Side-chain swaps in a minibinder against DNA polymerase III subunit chi

The surface this binder covered, on the chi subunit of DNA polymerase III from Alphaproteobacteria, ran from a helix carrying a tryptophan, along a loop with a phenylalanine and a proline, to a polar stretch rich in histidine and lysine. The 68-residue minibinder lay against it mainly with its first and third helices.

Target sequence: MSKKLPEIFFYKLKNTSSELFLINLIEKSINNNWNSVVLTDNIERMEEINDLLWTYNETSFLPHGSQNDKNREHHKIYLTCEEENPNKSNIIFSIDGILINNMKYWERCVYIFNEQNLKIVDQFELYKNQINLSDYSLKSFEQDINSKWINSN

Starting binder: PPPISEASLKEFVEYLLELAKQDPEFAEEFEKLIQELISASPNPDKLTAAFRSAKRRAREIKRRMREA

All structures and effects on binding here came from computational prediction, so they are presumably sensible estimates, but none was measured. Each candidate carried one or two swaps in the binder and was compared with the template, meaning the best design up to that point.

1. The first candidate combined Tyr15 to Lys in helix 1 with Phe51 to Tyr in helix 3. Tyr15 had rested on the target's Trp54, Phe61 and Pro63 and hydrogen-bonded to the His64 backbone, while Phe51 lay against the target's Thr59 and Ser60. This was a poorer predicted binder, and the starting design stayed as the template. No reliable docked arrangement emerged. A charged lysine probably suited the nonpolar patch badly, but the two swaps could not be judged separately here.

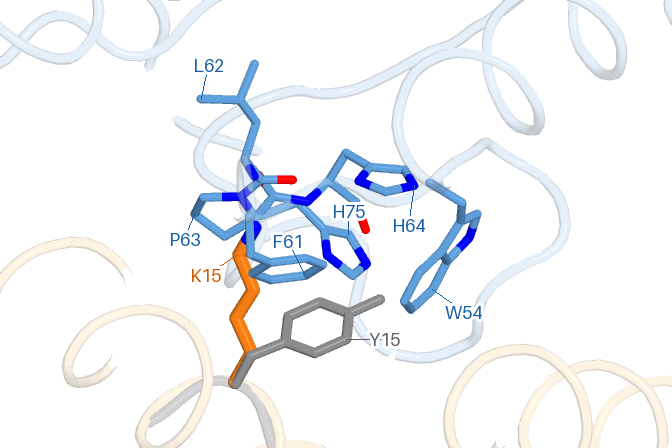
Tyr15 to Lys overlaid on the template's pose near target Trp54, Phe61, Pro63 and His64, with the old side chain gray, the new one orange and target residues blue. Throughout, dashed lines are the polar contacts of just the one model drawn; the text goes by what most predictions agree on, which may be fewer bonds.

2. Two swaps in helix 3 came together, Arg52 to Ile and Lys62 to Arg. Arg52 had leaned on the target's Glu58, and Lys62 had touched its Trp54 and formed a salt bridge with its Asp69. The pair was expected to help, and the candidate became the template. Ile52 reached both Glu58 and Thr59. Arg62 kept the lysine's partners and added a hydrogen bond to the target's His64 backbone, while the binder's Tyr15 lost its own bond there. The binder's Arg66 also gained a salt bridge with target Glu47. Either swap, or both, could have supplied the benefit.

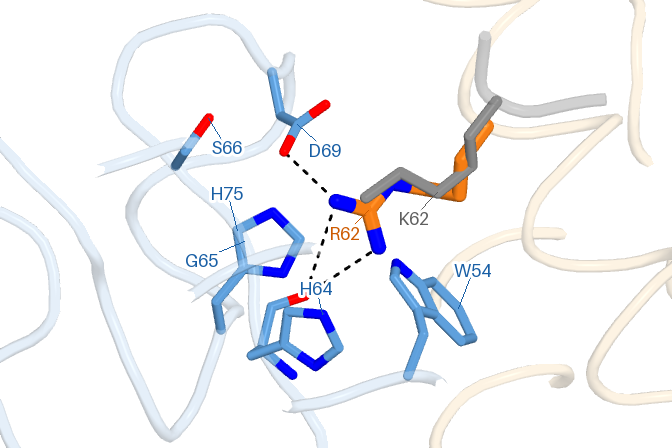
Lys62 to Arg, with target Trp54, His64 and Asp69.

3. Ile52, sitting against the target's Glu58 and Thr59, was changed to Leu. The swap was predicted to be harmful and was dropped. Leucine kept Glu58 but no longer reached Thr59. Isoleucine branches closer to the backbone, which may have fitted this loop better, and leucine gave up a contact with nothing in exchange.

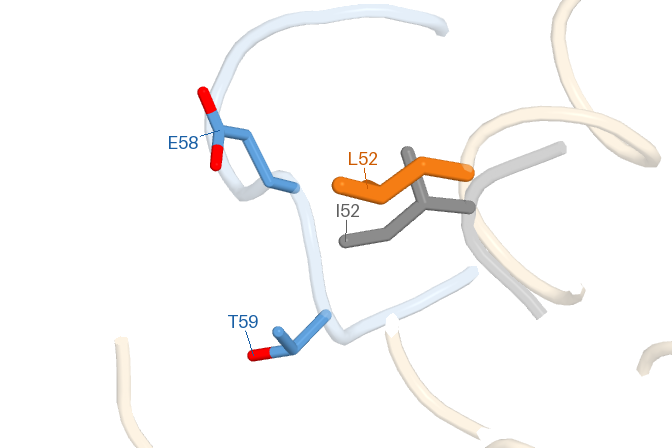
Ile52 to Leu, beside target Glu58 and Thr59.

4. Arg59 to Val replaced a helix 3 residue that paired with the target's Asp51 and lay along its Trp54. The result was a far poorer predicted binder, so the template stood. The candidate could not be placed on the target with confidence. Valine is short and uncharged, and presumably could neither reach the aspartate nor cover the tryptophan ring.

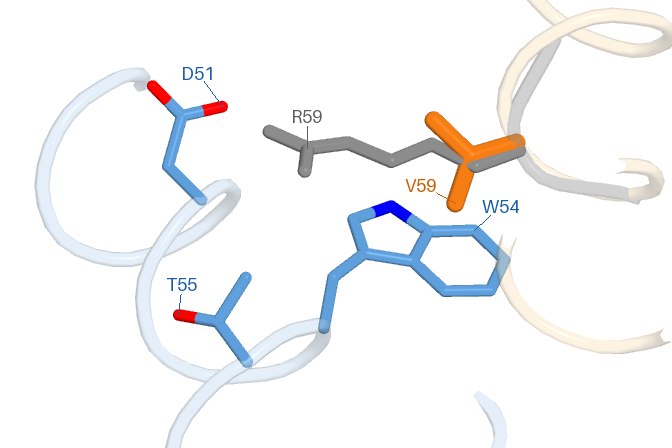
Arg59 to Val overlaid on the template's pose, with target Asp51, Trp54 and Thr55.

5. Tyr15 to Met was tried at the position facing the target's Trp54, Phe61 and Pro63. It was expected to hurt badly and was not kept. Again, no trustworthy complex was obtained. Methionine is nonpolar but flexible, which suggested that this cluster of rings needed a flat, rigid partner as well as a greasy one.

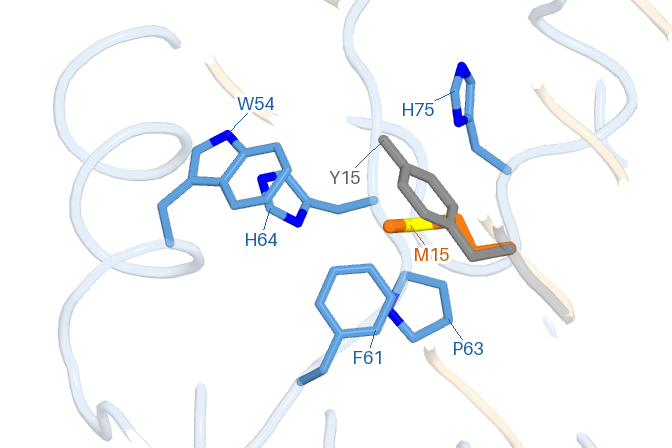
Tyr15 to Met overlaid on the template's pose, among target Trp54, Phe61 and Pro63.

6. In the binder's N-terminal loop, Ile4, which touched the target's Thr59, was shortened to Val. This candidate was a better predicted binder and took over as the template. Valine only grazed Thr59, while the binder's Ser8 settled against target Ser60. The smaller side chain may have let helix 1 seat more comfortably, though the contacts did not clearly explain the gain.

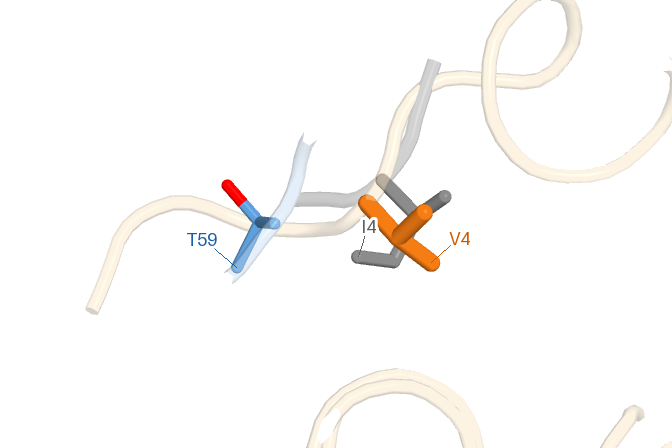
Ile4 to Val, next to target Thr59.

7. Asp23 to Glu, in the loop after helix 1, was paired with Phe51 to Ser. Asp23 had only brushed the target's Lys70, whereas Phe51 lay across its Thr59, Ser60 and Phe61. Together the swaps were predicted to be very harmful, and neither was retained. Glu23 hydrogen-bonded to target Asn71, but Ser51 made no lasting contact, and the binder's Tyr15 came off target Trp54. Loss of the phenyl ring was the likelier cause, although this candidate did not isolate it.

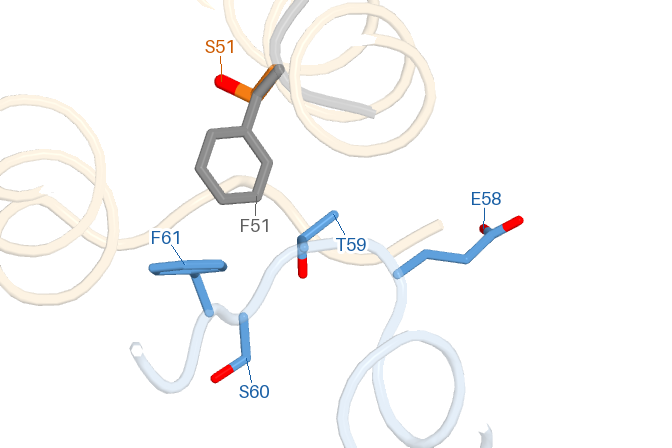
Phe51 to Ser, with target Thr59, Ser60 and Phe61.

8. Ala7 to Gln lengthened a helix 1 residue that had no persistent contact with the target. The swap was predicted to be harmless, with no clear benefit, so alanine stayed. Glutamine just skimmed the target's Asn31, and the position probably lay too far toward the rim to matter.

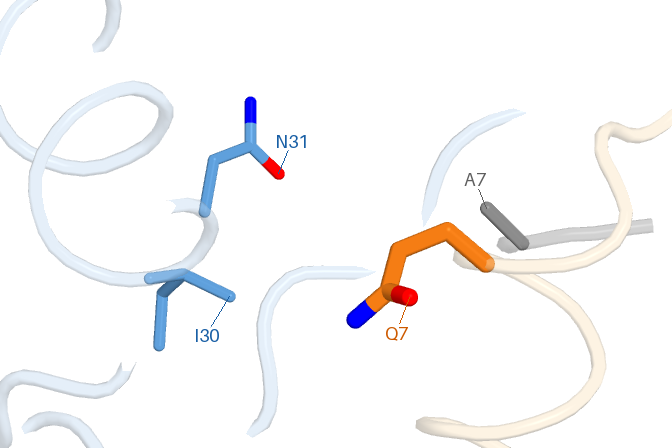
Ala7 to Gln, near target Ile30 and Asn31.

9. Phe51 to Tyr was now made alone, adding a hydroxyl to the ring that covered the target's Thr59, Ser60 and Phe61. The prediction was of a much poorer binder, and the template was unchanged. Tyrosine still met Thr59 and Ser60, but traded packing on Phe61 for a hydrogen bond to its backbone, and the binder's Ser8 left Ser60. The site seemed to want a wholly nonpolar ring. A partly buried hydroxyl must shed water and find room, and a new hydrogen bond need not repay that cost.

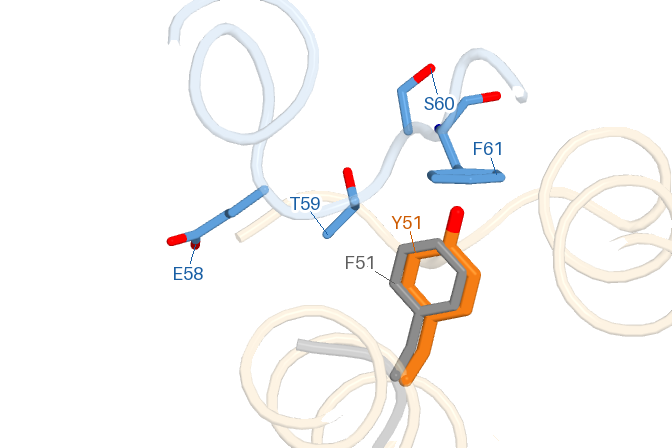
Phe51 to Tyr, against target Thr59, Ser60 and Phe61.

10. Glu11 to Asp shortened the helix 1 acid that formed a salt bridge with the target's Lys76. Predicted binding was about the same, and Glu11 remained. Aspartate kept the bridge and also touched target Pro63, so side-chain length apparently mattered little here.

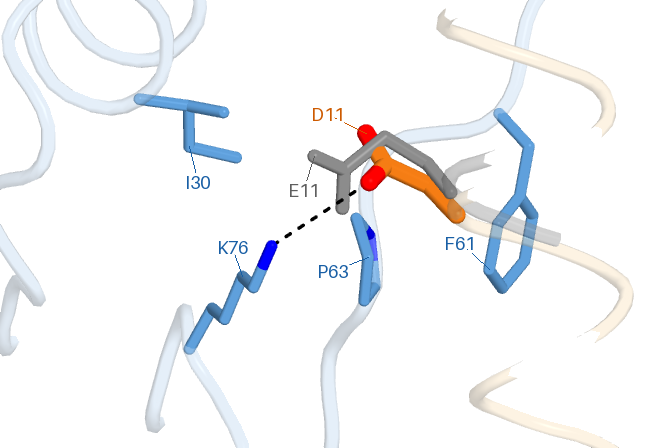
Glu11 to Asp, with target Pro63 and Lys76.

11. Arg62 was returned to Lys. The arginine had been bridging to the target's Asp69 and hydrogen-bonding to its His64 backbone. The reversal was expected to hurt, and arginine was kept. Lysine held the salt bridge, but the backbone bond passed to the binder's Tyr15, and the binder's Lys55 lost its packing on target Trp54 and Phe61. This supported a real share for Arg62 in the gain of candidate 2, perhaps because its broad guanidinium group can serve several partners at once.

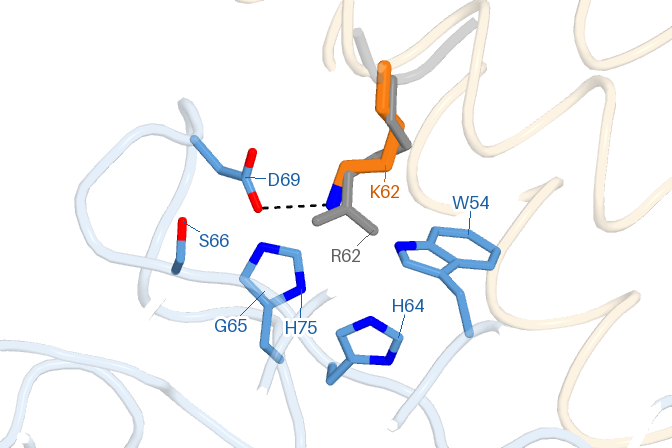
Arg62 to Lys, with target Trp54, His64 and Asp69.

12. Glu18 to Leu altered a helix 1 residue that both lay against the target's His74 and hydrogen-bonded to it. Predicted to be helpful, the swap was carried into a new template. Leucine kept the packing without the hydrogen bond. A histidine ring offers a flat face as well as polar edges, and covering it with hydrocarbon was plausibly worth more than an exposed bond competing with water.

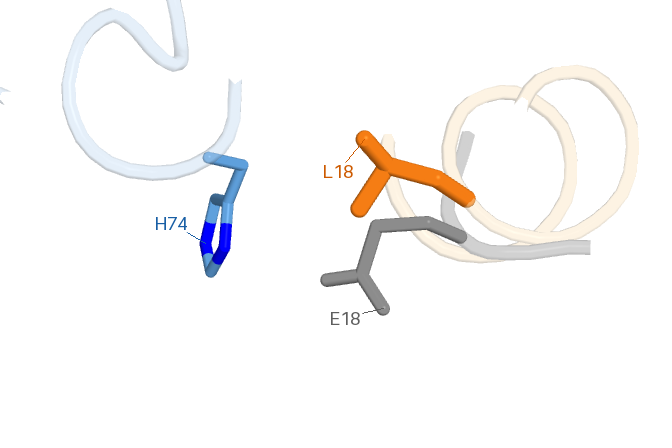
Glu18 to Leu, beside target His74.

13. Glu11 to Gly removed the side chain that touched the target's Pro63 and paired with its Lys76. The change was predicted to be neutral and was not adopted. Glycine made only faint contact with target Phe61 and Pro63, and the salt bridge was gone. That bridge had evidently contributed little, as is common for ion pairs near solvent.

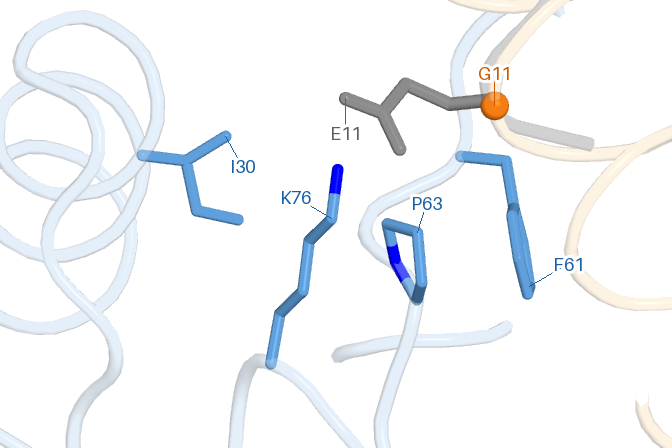
Glu11 to Gly, with target Phe61, Pro63 and Lys76.

14. Ile52 to Lys put a positive charge where isoleucine had met the target's Glu58 and Thr59. It was expected neither to help nor to hurt, so the template kept Ile52. Like leucine earlier, lysine missed Thr59, but it formed a salt bridge with Glu58, which may have made up the difference.

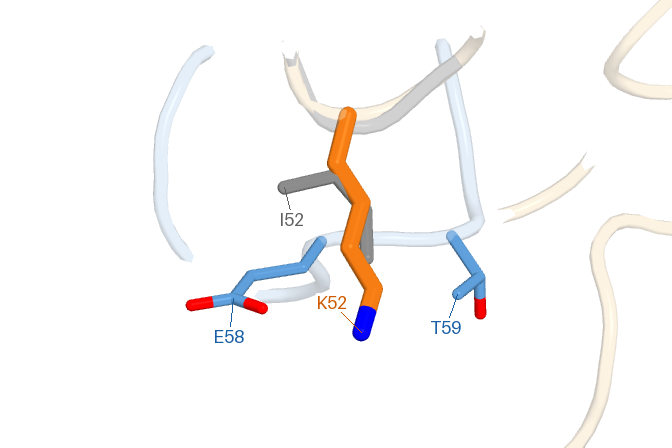
Ile52 to Lys, beside target Glu58 and Thr59.

15. Tyr15 to Phe took the hydroxyl off the ring nestled among the target's Trp54, Phe61 and Pro63. The candidate was a better predicted binder and became the template. Phenylalanine kept the same packing partners. Tyrosine's bond to the target's His64 backbone had lapsed when Arg62 came in, so the hydroxyl may have been a polar burden with little return, while the ring, which lysine and methionine lacked, was preserved.

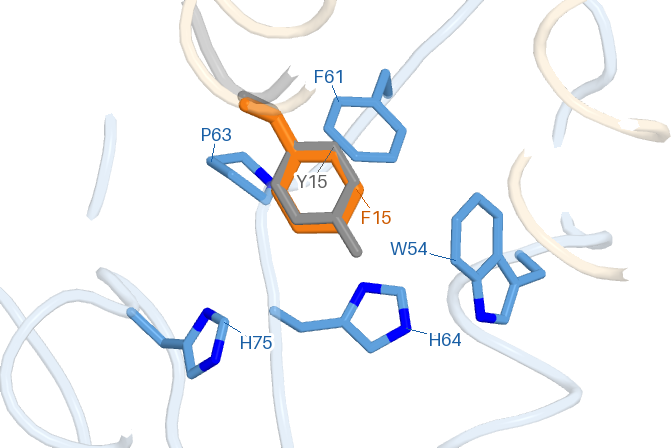
Tyr15 to Phe, among target Trp54, Phe61 and Pro63.

16. Leu19 to Tyr and Gln22 to Tyr were made together toward the end of helix 1. Leu19 had scarcely reached the target's His75, and Gln22 had rested on its Asn71. The pair was predicted to be harmless but no improvement, and was left out. Tyr19 packed against His75 and hydrogen-bonded to it, while Tyr22 lay on target His74 rather than Asn71. The added contacts did not explain the flat result, and opposing effects of the two swaps could not be excluded.

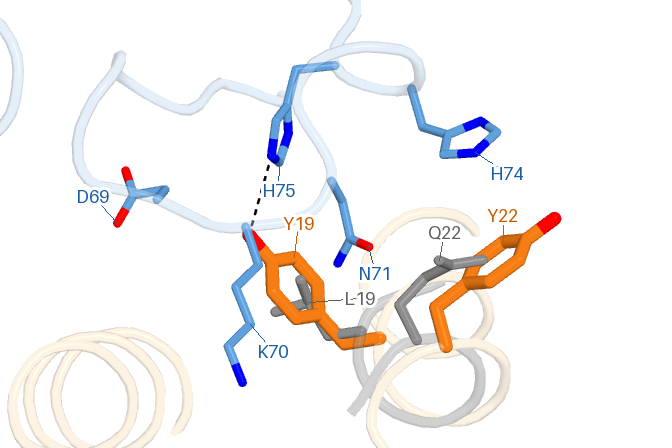
Leu19 to Tyr and Gln22 to Tyr, with target Asn71, His74 and His75.

The best design overall was candidate 15, carrying Ile4 to Val, Tyr15 to Phe, Glu18 to Leu, Arg52 to Ile and Lys62 to Arg. It was a far better predicted binder than the starting design, and its interface was modelled with confidence.

Final binder: PPPVSEASLKEFVEFLLLLAKQDPEFAEEFEKLIQELISASPNPDKLTAAFISAKRRAREIRRRMREA

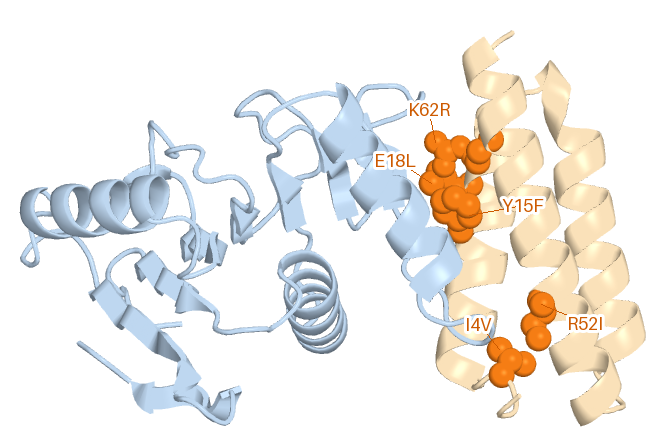
The whole final complex, with the target pale blue, the binder pale orange and the side chains that differ from the start shown as orange spheres.

For this target, the predictions favored nonpolar aromatic rings at the center of the interface: binder Phe15 against target Trp54, Phe61 and Pro63, and binder Phe51 on the Thr59 and Ser60 loop. Beside them, they favored arginines at binder positions 59 and 62, lying on target Trp54 and pairing with Asp51 and Asp69 respectively. The binder's Phe12 on target Phe61, Lys55 bonding to the target backbone, and Arg66 bridging to target Glu47 and Asp69 also belonged to the final interface, but were never varied.

Toward the edges, the predictions preferred leucine at binder position 18 over target His74, the smaller valine at 4, and isoleucine or lysine rather than leucine at 52. Positions 7 and 11 tolerated the swaps tried, and tyrosines at 19 and 22 together brought no gain. The changes to avoid were losing the ring at 15, adding a hydroxyl to the ring at 51 or, probably, removing that ring, putting a short uncharged residue at 59, and settling for lysine at 62.